Client: My target is a bacterial DUF1844 domain-containing protein: MLVSYLSTTAMFQLGLLPGPGGERISPDLANARRTIDLLGVLERKTCGNLTAEEAQLLDDVLADLRMGYVEMENRLAKKRK

The starting design is an antibody Fv: VH: EVQLQQSGAELVKPGASVKLSCTASGFTYTTYYSHWVKQRPEQGLEWIGRINSSNGKTKYDPKFQGKATITADTSSNSAYLQLSSLTSEDTAVYYCSRSLPLSFFGYWGQGTLVTVSA VL: DIQMTQSPSSLSASLGGKVTITCKASQDVQIWFAWYQHKPGKGPRLLIHYTSILEPGIPSRFSGSGSGRDYSFSISNLEPEDIATYYCLQRNFLSTFGGGTKLEIK

Here is the predicted structure of the unmutated complex.
């Protein structure tokens, strides 16, 4: 539940999901980074207290979000002079 | 334009192994997943597994653990599927696909027919 | 692992009509849900991702909706080119396709 909430929040902050009315949401890389980092803290604080499947899911979610962050960062860098 | 080009059809005997390839052209992303998908004759699509291009980690559907091995060679922009101990149940068309982070299977190869026959 | 129950397995409809296909996931898959079109001799084609978002170039007569475990996909104003097999996909944990729905136009 908490992992899903933070993942979805990061998705909005990365500009990958439309707003409630279908409007585009501008990427907010600073807050996306903070949200992803918070998931990283969650991983560290739960280390050794998760089932193998839970630990693998969290690792996969973090890898996916971190890679998505870098991809969006690269896209925005290409738009600058 | 992005194209995923798969290796040609295979006719193999039971008990053998086969290695299929999938090479991308026009695909310039450095961070992505490569997937393999099976379709038996007159059957639906089955996800086999994936490999993460950044760290080489693989994930498989439990049904393919021990049957399938997915590898990649990023320098040649290629991914591979090895199928071992072939049986008639492995006769199928095999598709490669790629997805970007946080995304879905948006890039697909043309499929490779593998026929396992005595 | 997540099971996907897609219904119906086949259906037949008239040109200009509307069809609806459903998928039920064994677990909540949230936004990590998509619909694909597959025609013989070609790789599958992504139609809808993030449950309801059309891919660029996909006509608006295709639509998707759902949340939690229950998802649906509709094609309105059916055209001959829509003859295909349609699949749902989840990617919340690993990936799982539904069993497929073969659409014929009578």
């Amino acid at each position: 539940m908490l992992v899903s909430y933070l993942s979805t929040t990061a998705m909005f902050q990365l500009g990958l999901l439309p707003g409630p009315g279908g409007e585009r949401i501008s990427p907010d890389l600073a807050n996306a980074r903070r949200t992803i980092d918070l998931l990283g803290v969650l991983e560290r604080k739960t280390c050794g207290n998760l089932t193998a499947e839970e630990a693998q899911l969290l690792d996969d979610v973090l890898a996916d979000l971190r890679m998505g962050y870098v991809e969006m960062e690269n896209r925005l860098a290409k738009k600058r002079k | 334009e992005v194209q995923l080009q798969q290796s040609g059809a295979e006719l193999v005997k039971p008990g053998a192994s086969v290695k299929l390839s999938c090479t991308a052209s026009g695909f310039t992303y450095t961070t992505y997943y490569s997937h393999w998908v099976k379709q038996r004759p007159e059957q639906g699509l089955e996800w086999i597994g994936r490999i993460n291009s950044s760290n080489g980690k693989t994930k498989y559907d439990p049904k393919f653990q021990g049957k399938a091995t997915i590898t990649a060679d990023t320098s040649s922009n290629s991914a591979y599927l090895q199928l071992s101990s072939l049986t008639s149940e492995d006769t199928a068309v095999y598709y490669c696909s790629r997805s970007l982070p946080l995304s879905f299977f948006g890039y697909w190869g043309q499929g490779t027919l593998v026929t396992v026959s005595a | 692992d997540i099971q996907m129950t897609q219904s119906p397995s086949s259906l037949s409809a008239s040109l200009g009509g509307k069809v609806t296909i459903t998928c039920k996931a064994s677990q909540d898959v949230q936004i990590w849900f998509a619909w694909y079109q597959h025609k013989p001799g070609k790789g599958p084609r992504l139609l809808i991702h993030y449950t309801s978002i059309l891919e660029p170039g996909i006509p608006s007569r295709f639509s998707g909706s759902g949340s939690g475990r229950d998802y649906s996909f509709s094609i309105s104003n059916l055209e001959p080119e829509d003859i295909a097999t349609y699949y749902c996909l989840q990617r919340n944990f690993l990936s799982t396709f539904g069993g497929g729905t073969k659409l014929e136009i009578k």

How does it sit on the target?

Consultant: Every structure and outcome here is a computed prediction, unconfirmed by experiment. Numbering is sequential along each chain. Antibody residues carry HC or LC, for heavy or light chain, and the rest are the target's.

The Fv covers a mostly helical surface. Along an acidic stretch, HC K57 pairs with D59, HC R50 and HC K59 with D60, and LC R91 with D64. HC L102 nestles among M11, L16, D64, L65 and G68, and several HC residues surround M67. The light chain also reaches S4, M11, L57 and the loop residues L17 and P18.

Client: What does LC N92Y, in CDR-L3, do?

Consultant: It is predicted to be beneficial, and this variant becomes the running best. The asparagine only grazes L57, whereas the tyrosine packs against it. A broad ring probably covers that hydrophobic side chain better than a small amide can.

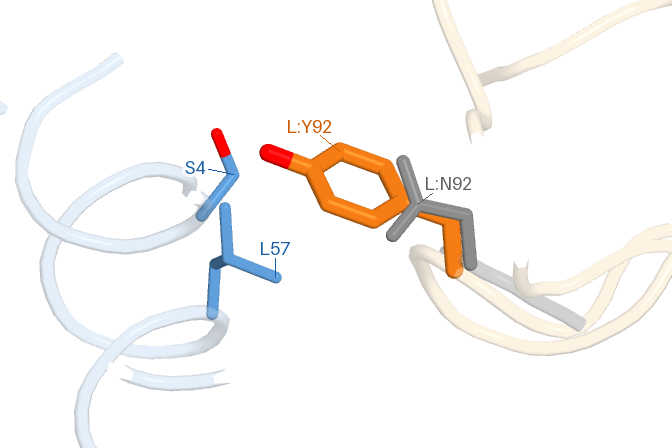
LC N92Y, with the old side chain in gray, the new one in orange, and target S4 and L57 in blue. Only one of the repeated predictions is pictured each time, with dashes for its possible hydrogen bonds; the text counts only contacts that most of the models share.

Client: How about HC T31I, HC L102Y and LC L94Y together?

Consultant: That combination is predicted to be strongly deleterious and is dropped. In the running best, HC T31 rests on M67, LC L94 skims Q56, and HC L102 fills its niche from CDR-H3 with a backbone hydrogen bond to D64. The variant cannot be placed reliably, so its contacts are unknown. Tyrosine may be too bulky for the leucine's niche, but no mutation can be singled out.

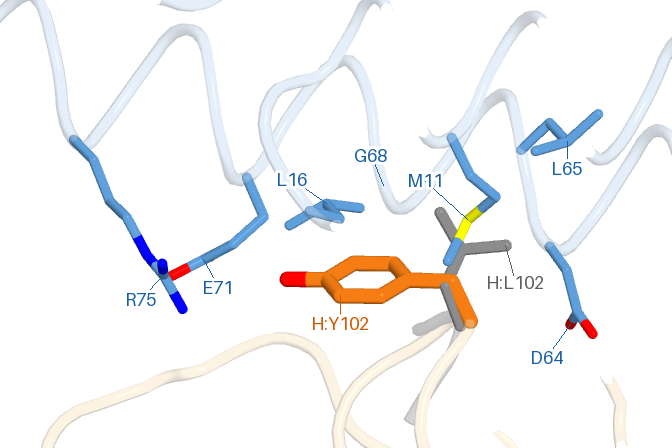
HC L102Y with target residues including M11, L16, D64, L65 and G68.

Client: And LC Q30H, LC I53L and LC Y92V?

Consultant: The prediction is strongly deleterious, so the running best stands. LC H30 keeps the hydrogen bond to S4, and LC L53 still lies against P18. However, LC V92 hardly reaches L57, and HC Y29 loses its packing on E71. Giving up the ring's coverage of L57 plausibly contributes.

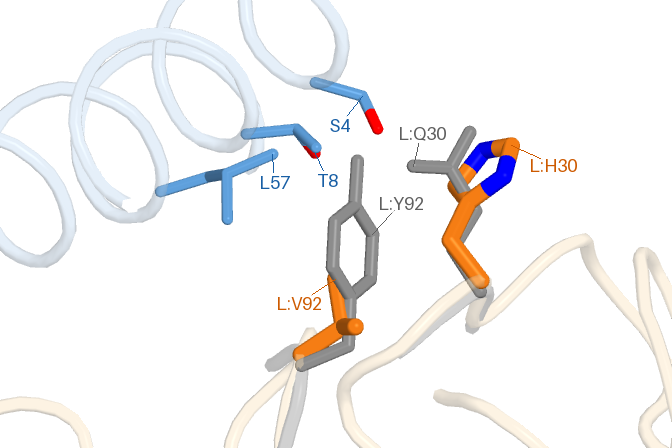
LC Q30H and LC Y92V with target S4, T8 and L57.

Client: What happens with HC L100F and LC R91K?

Consultant: This pair is predicted to be strongly deleterious and is not kept. HC L100 brushes R75 and LC R91 forms a salt bridge with D64, but neither replacement holds a steady contact. CDR-H3 also loses its packing on G68. Lysine preserves the charge, so the bridge may need arginine's longer reach and branched tip.

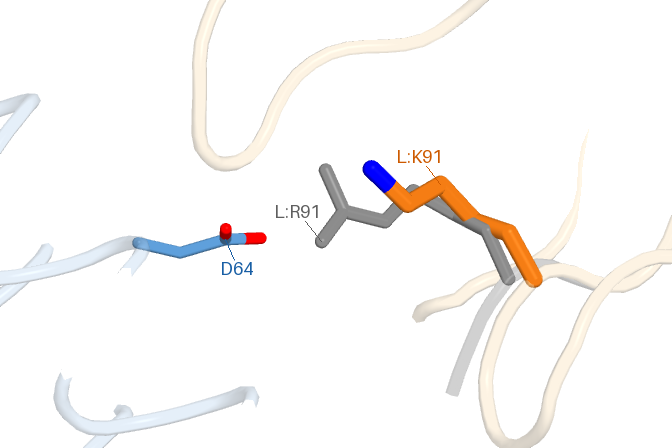
LC R91K with target D64.

Client: What about HC Y29E, HC Y33R and LC F93L?

Consultant: Their predicted effect is strongly deleterious, so none carries forward. In CDR-H1, packing between HC Y29 and E71 gives way to two neighboring negative charges, which probably repel. HC R33 makes a salt bridge with D64 where the tyrosine offers a hydrogen bond, but it no longer covers M67. LC L93 retains E53 and Q56 while losing L57. The contacts of HC N52 with M67 and HC K57 with D59 disappear too.

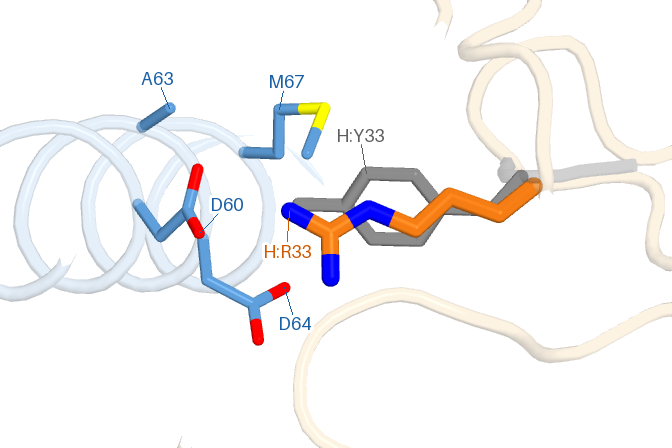
HC Y33R with target D60, A63, D64 and M67.

Client: How do HC Y29R and LC L94G fare?

Consultant: They are predicted to be beneficial, and both join the running best. HC R29 replaces packing on E71 with a salt bridge, although it also approaches the positive R75. LC G94 gives up a faint touch on Q56, and the bridge from HC K59 to D60 is lost. Complementing E71 is a plausible source of the gain, but glycine's flexibility in CDR-L3 could also matter.

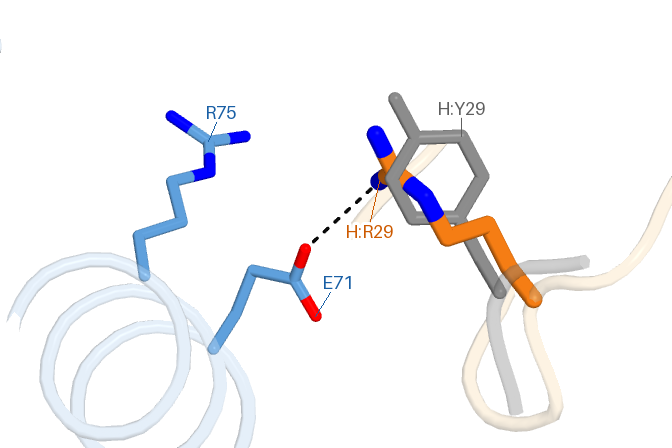
HC Y29R with target E71 and R75.

Client: And HC N52S with HC L102I?

Consultant: That variant is predicted to be deleterious and is set aside. In CDR-H2, the shorter HC S52 loses the asparagine's contact with M67. HC I102 keeps all the leucine's partners, including the backbone hydrogen bond. Uncovering M67 may be the cost, though isoleucine's different branching could also fit less well.

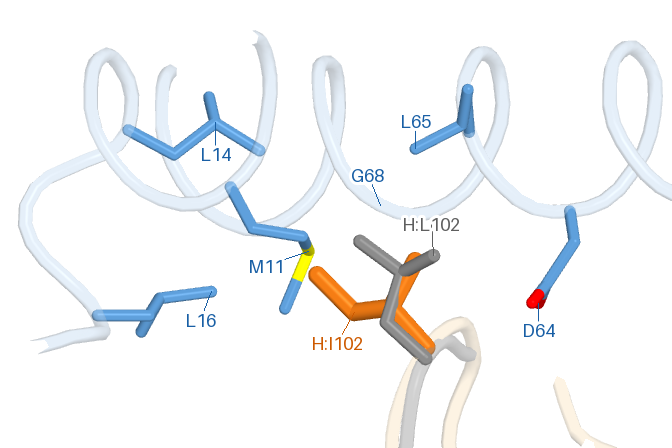
HC L102I with target M11, L14, L16, D64, L65 and G68.

Client: What comes of HC R50S and LC R91Q?

Consultant: A strongly deleterious effect is predicted, so both arginines stay. They form salt bridges with D60 and D64, respectively, and without them no trustworthy arrangement of the complex emerges. Shorter, uncharged side chains cannot make those bridges, which suggests that charge pairing helps position the Fv.

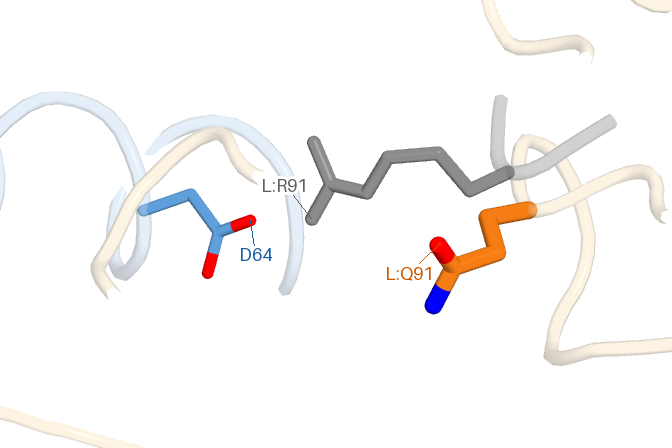
LC R91Q with target D64.

Client: What does LC F93I do alone?

Consultant: It is predicted to be deleterious, and the phenylalanine stays. Its ring spans E53, Q56 and L57, while isoleucine only grazes L57. HC K59 regains its bridge to D60, but that apparently cannot make up for the lost packing.

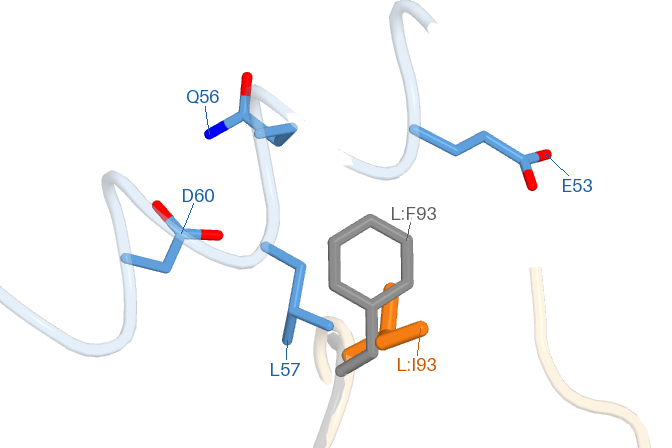
LC F93I with target E53, Q56, L57 and D60.

Client: And HC T31S alone?

Consultant: The prediction is neutral, leaving the running best unchanged. Both side chains rest against M67 from CDR-H1, so threonine's extra methyl group seems dispensable.

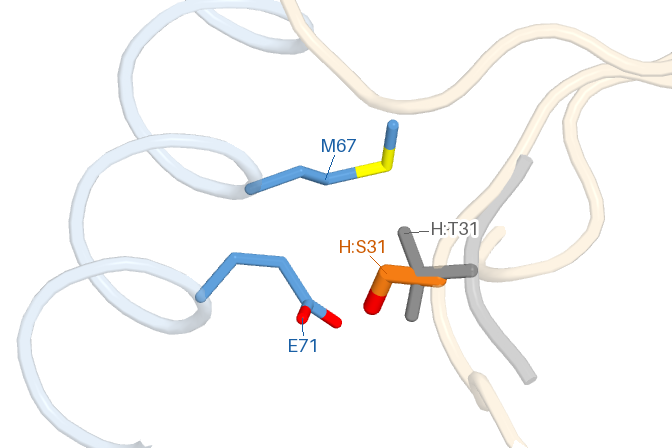
HC T31S with target M67 and E71.

Client: What if HC T31S comes with LC Q30S and LC T51I?

Consultant: Together they are predicted to be beneficial, and all three enter the running best. HC S31 still meets M67. LC S30 trades a faint contact with S4 for one with T8, while LC Y92 gains a hydrogen bond to S4. LC position 51, in CDR-L2, has no stable target contact before or after. Since HC T31S alone is neutral, the light chain mutations probably matter, perhaps by letting LC Y92 settle against S4.

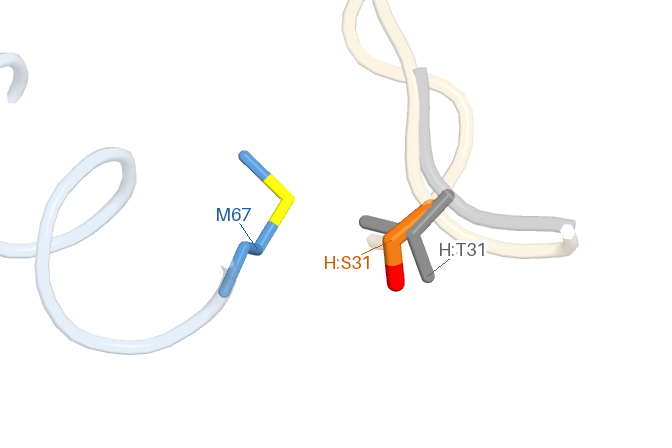
HC T31S with target M67.

Client: How about HC Y33K, HC S54D and HC P101Y?

Consultant: This set is predicted to be deleterious and is not adopted. HC K33 forms a salt bridge with D64 but lacks the tyrosine's packing on D64 and M67. HC D54 gains packing on M67, HC Y101 adds D64 to the proline's M67 contact, and CDR-L1 engages T8. Meanwhile, HC S31 and HC N52 lose M67, and HC L102 loses its backbone hydrogen bond. The new contacts seem to be worth less than those they displace.

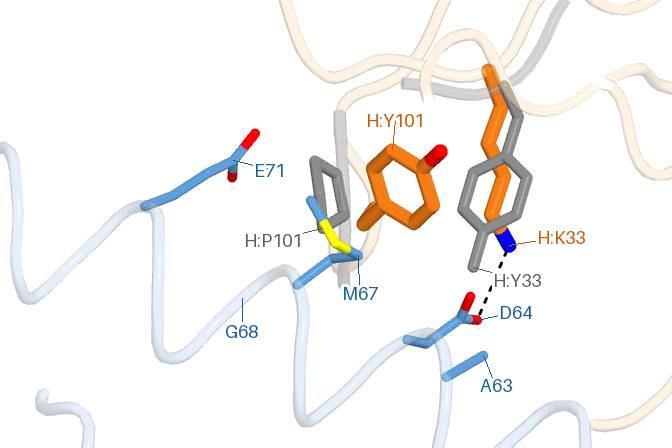
HC P101Y and HC Y33K with target A63, D64, M67, G68 and E71.

Client: What about HC F105L, LC F33L and LC I53V?

Consultant: They are predicted to be neutral, so the running best holds. Neither HC position 105 nor LC position 33 steadily engages the target with either side chain. LC V53 packs against P18 as isoleucine does, suggesting that a smaller hydrophobic residue suffices there.

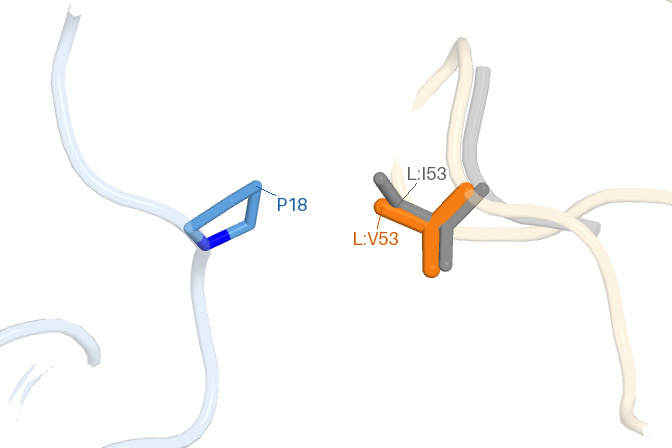
LC I53V with target P18.

Client: And HC R29G, LC Y50S and LC Y92T?

Consultant: These are predicted to be strongly deleterious and are discarded. HC G29 loses the salt bridge to E71, although HC T30 picks up a hydrogen bond there. In CDR-L2, LC Y50 covers M11 and L17, whereas serine merely brushes L17, and LC I31 loses L17 as well. LC T92 gives up the S4 hydrogen bond and most of the contact with L57. Shrinking these side chains probably thins the interface in several places at once.

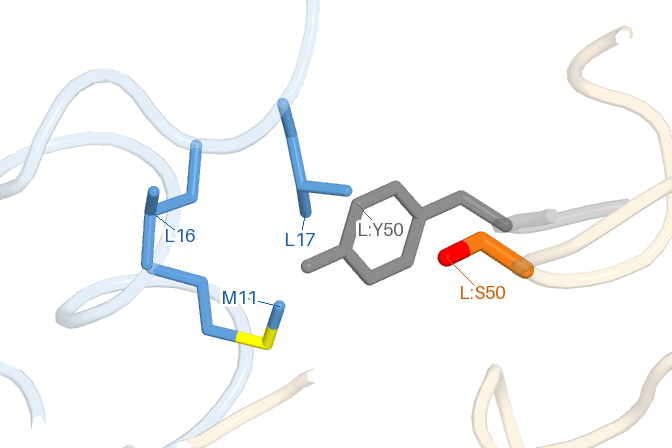
LC Y50S with target M11, L16 and L17.

Client: How does HC S54V do with LC F33L and LC I53V?

Consultant: The predicted effect is neutral, and the mutations are not carried forward. LC L33 again makes no steady contact, and LC V53 keeps P18. HC V54 packs against M67, which the serine only skims. The contacts do not explain why that brings no gain.

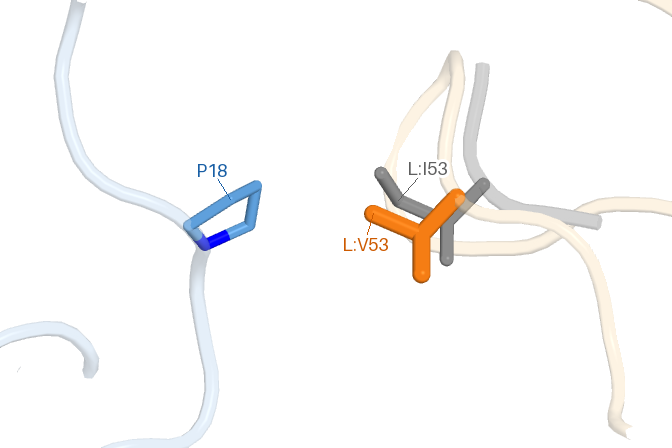
LC I53V shown with target P18.

Client: What do LC W32F and LC F93T do?

Consultant: They are predicted to be deleterious, so the running best is retained. In CDR-L1, LC F32 meets M11 as the tryptophan does. LC T93 keeps only a faint touch on L57 in place of the ring's spread over E53, Q56 and L57. Elsewhere, G68 packing shifts from HC L102 to HC P101, and the S4 hydrogen bond from LC Y92 to LC S30. The result for LC F93I makes the missing ring a likely contributor, though LC W32F may also have a cost.

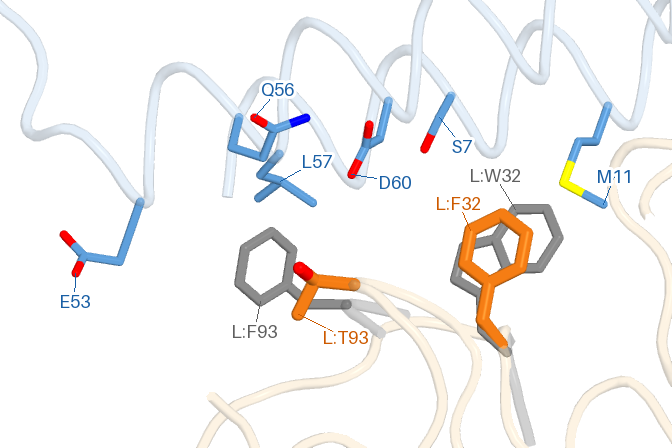
LC F93T and LC W32F with target residues including M11, E53, Q56 and L57.

Client: Which design is best overall?

Consultant: The one carrying HC Y29R, HC T31S, LC Q30S, LC T51I, LC N92Y and LC L94G. It is predicted to be far better than the start, with a confidently modelled interface. Its sequence is: VH: EVQLQQSGAELVKPGASVKLSCTASGFTRTSYYSHWVKQRPEQGLEWIGRINSSNGKTKYDPKFQGKATITADTSSNSAYLQLSSLTSEDTAVYYCSRSLPLSFFGYWGQGTLVTVSA VL: DIQMTQSPSSLSASLGGKVTITCKASQDVSIWFAWYQHKPGKGPRLLIHYISILEPGIPSRFSGSGSGRDYSFSISNLEPEDIATYYCLQRYFGSTFGGGTKLEIK

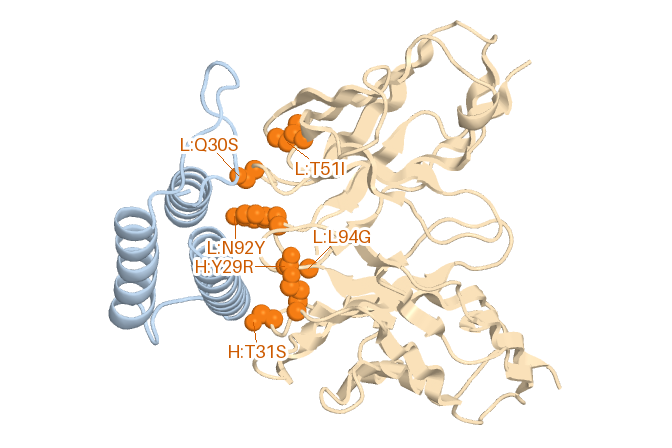
The whole final complex, with the target in pale blue, the binder in pale orange and the side chains that differ from the start as orange spheres.

Client: So what does this target want from a binder?

Consultant: The predictions favor positive side chains facing its acidic helical surface: HC K57 at D59, HC R50 at D60, LC R91 at D64 and HC R29 at E71. They also favor aromatic rings, most clearly LC Y92 and LC F93 around L57, where single mutations support the case. Evidence from combined mutations points to keeping HC Y33 over D64 and M67, HC N52 beside M67, LC W32 and LC Y50 on M11, and leucine in the niche at HC position 102. Smaller side chains appear tolerated at HC position 31 and LC position 53.

The predictions disfavor variants that remove those rings, replace the bridging arginines (even with lysine), put an acid beside E71 or place a bulky ring at HC position 102. An added salt bridge or hydrophobic contact is no guarantee of a predicted gain, especially when existing packing is lost with it.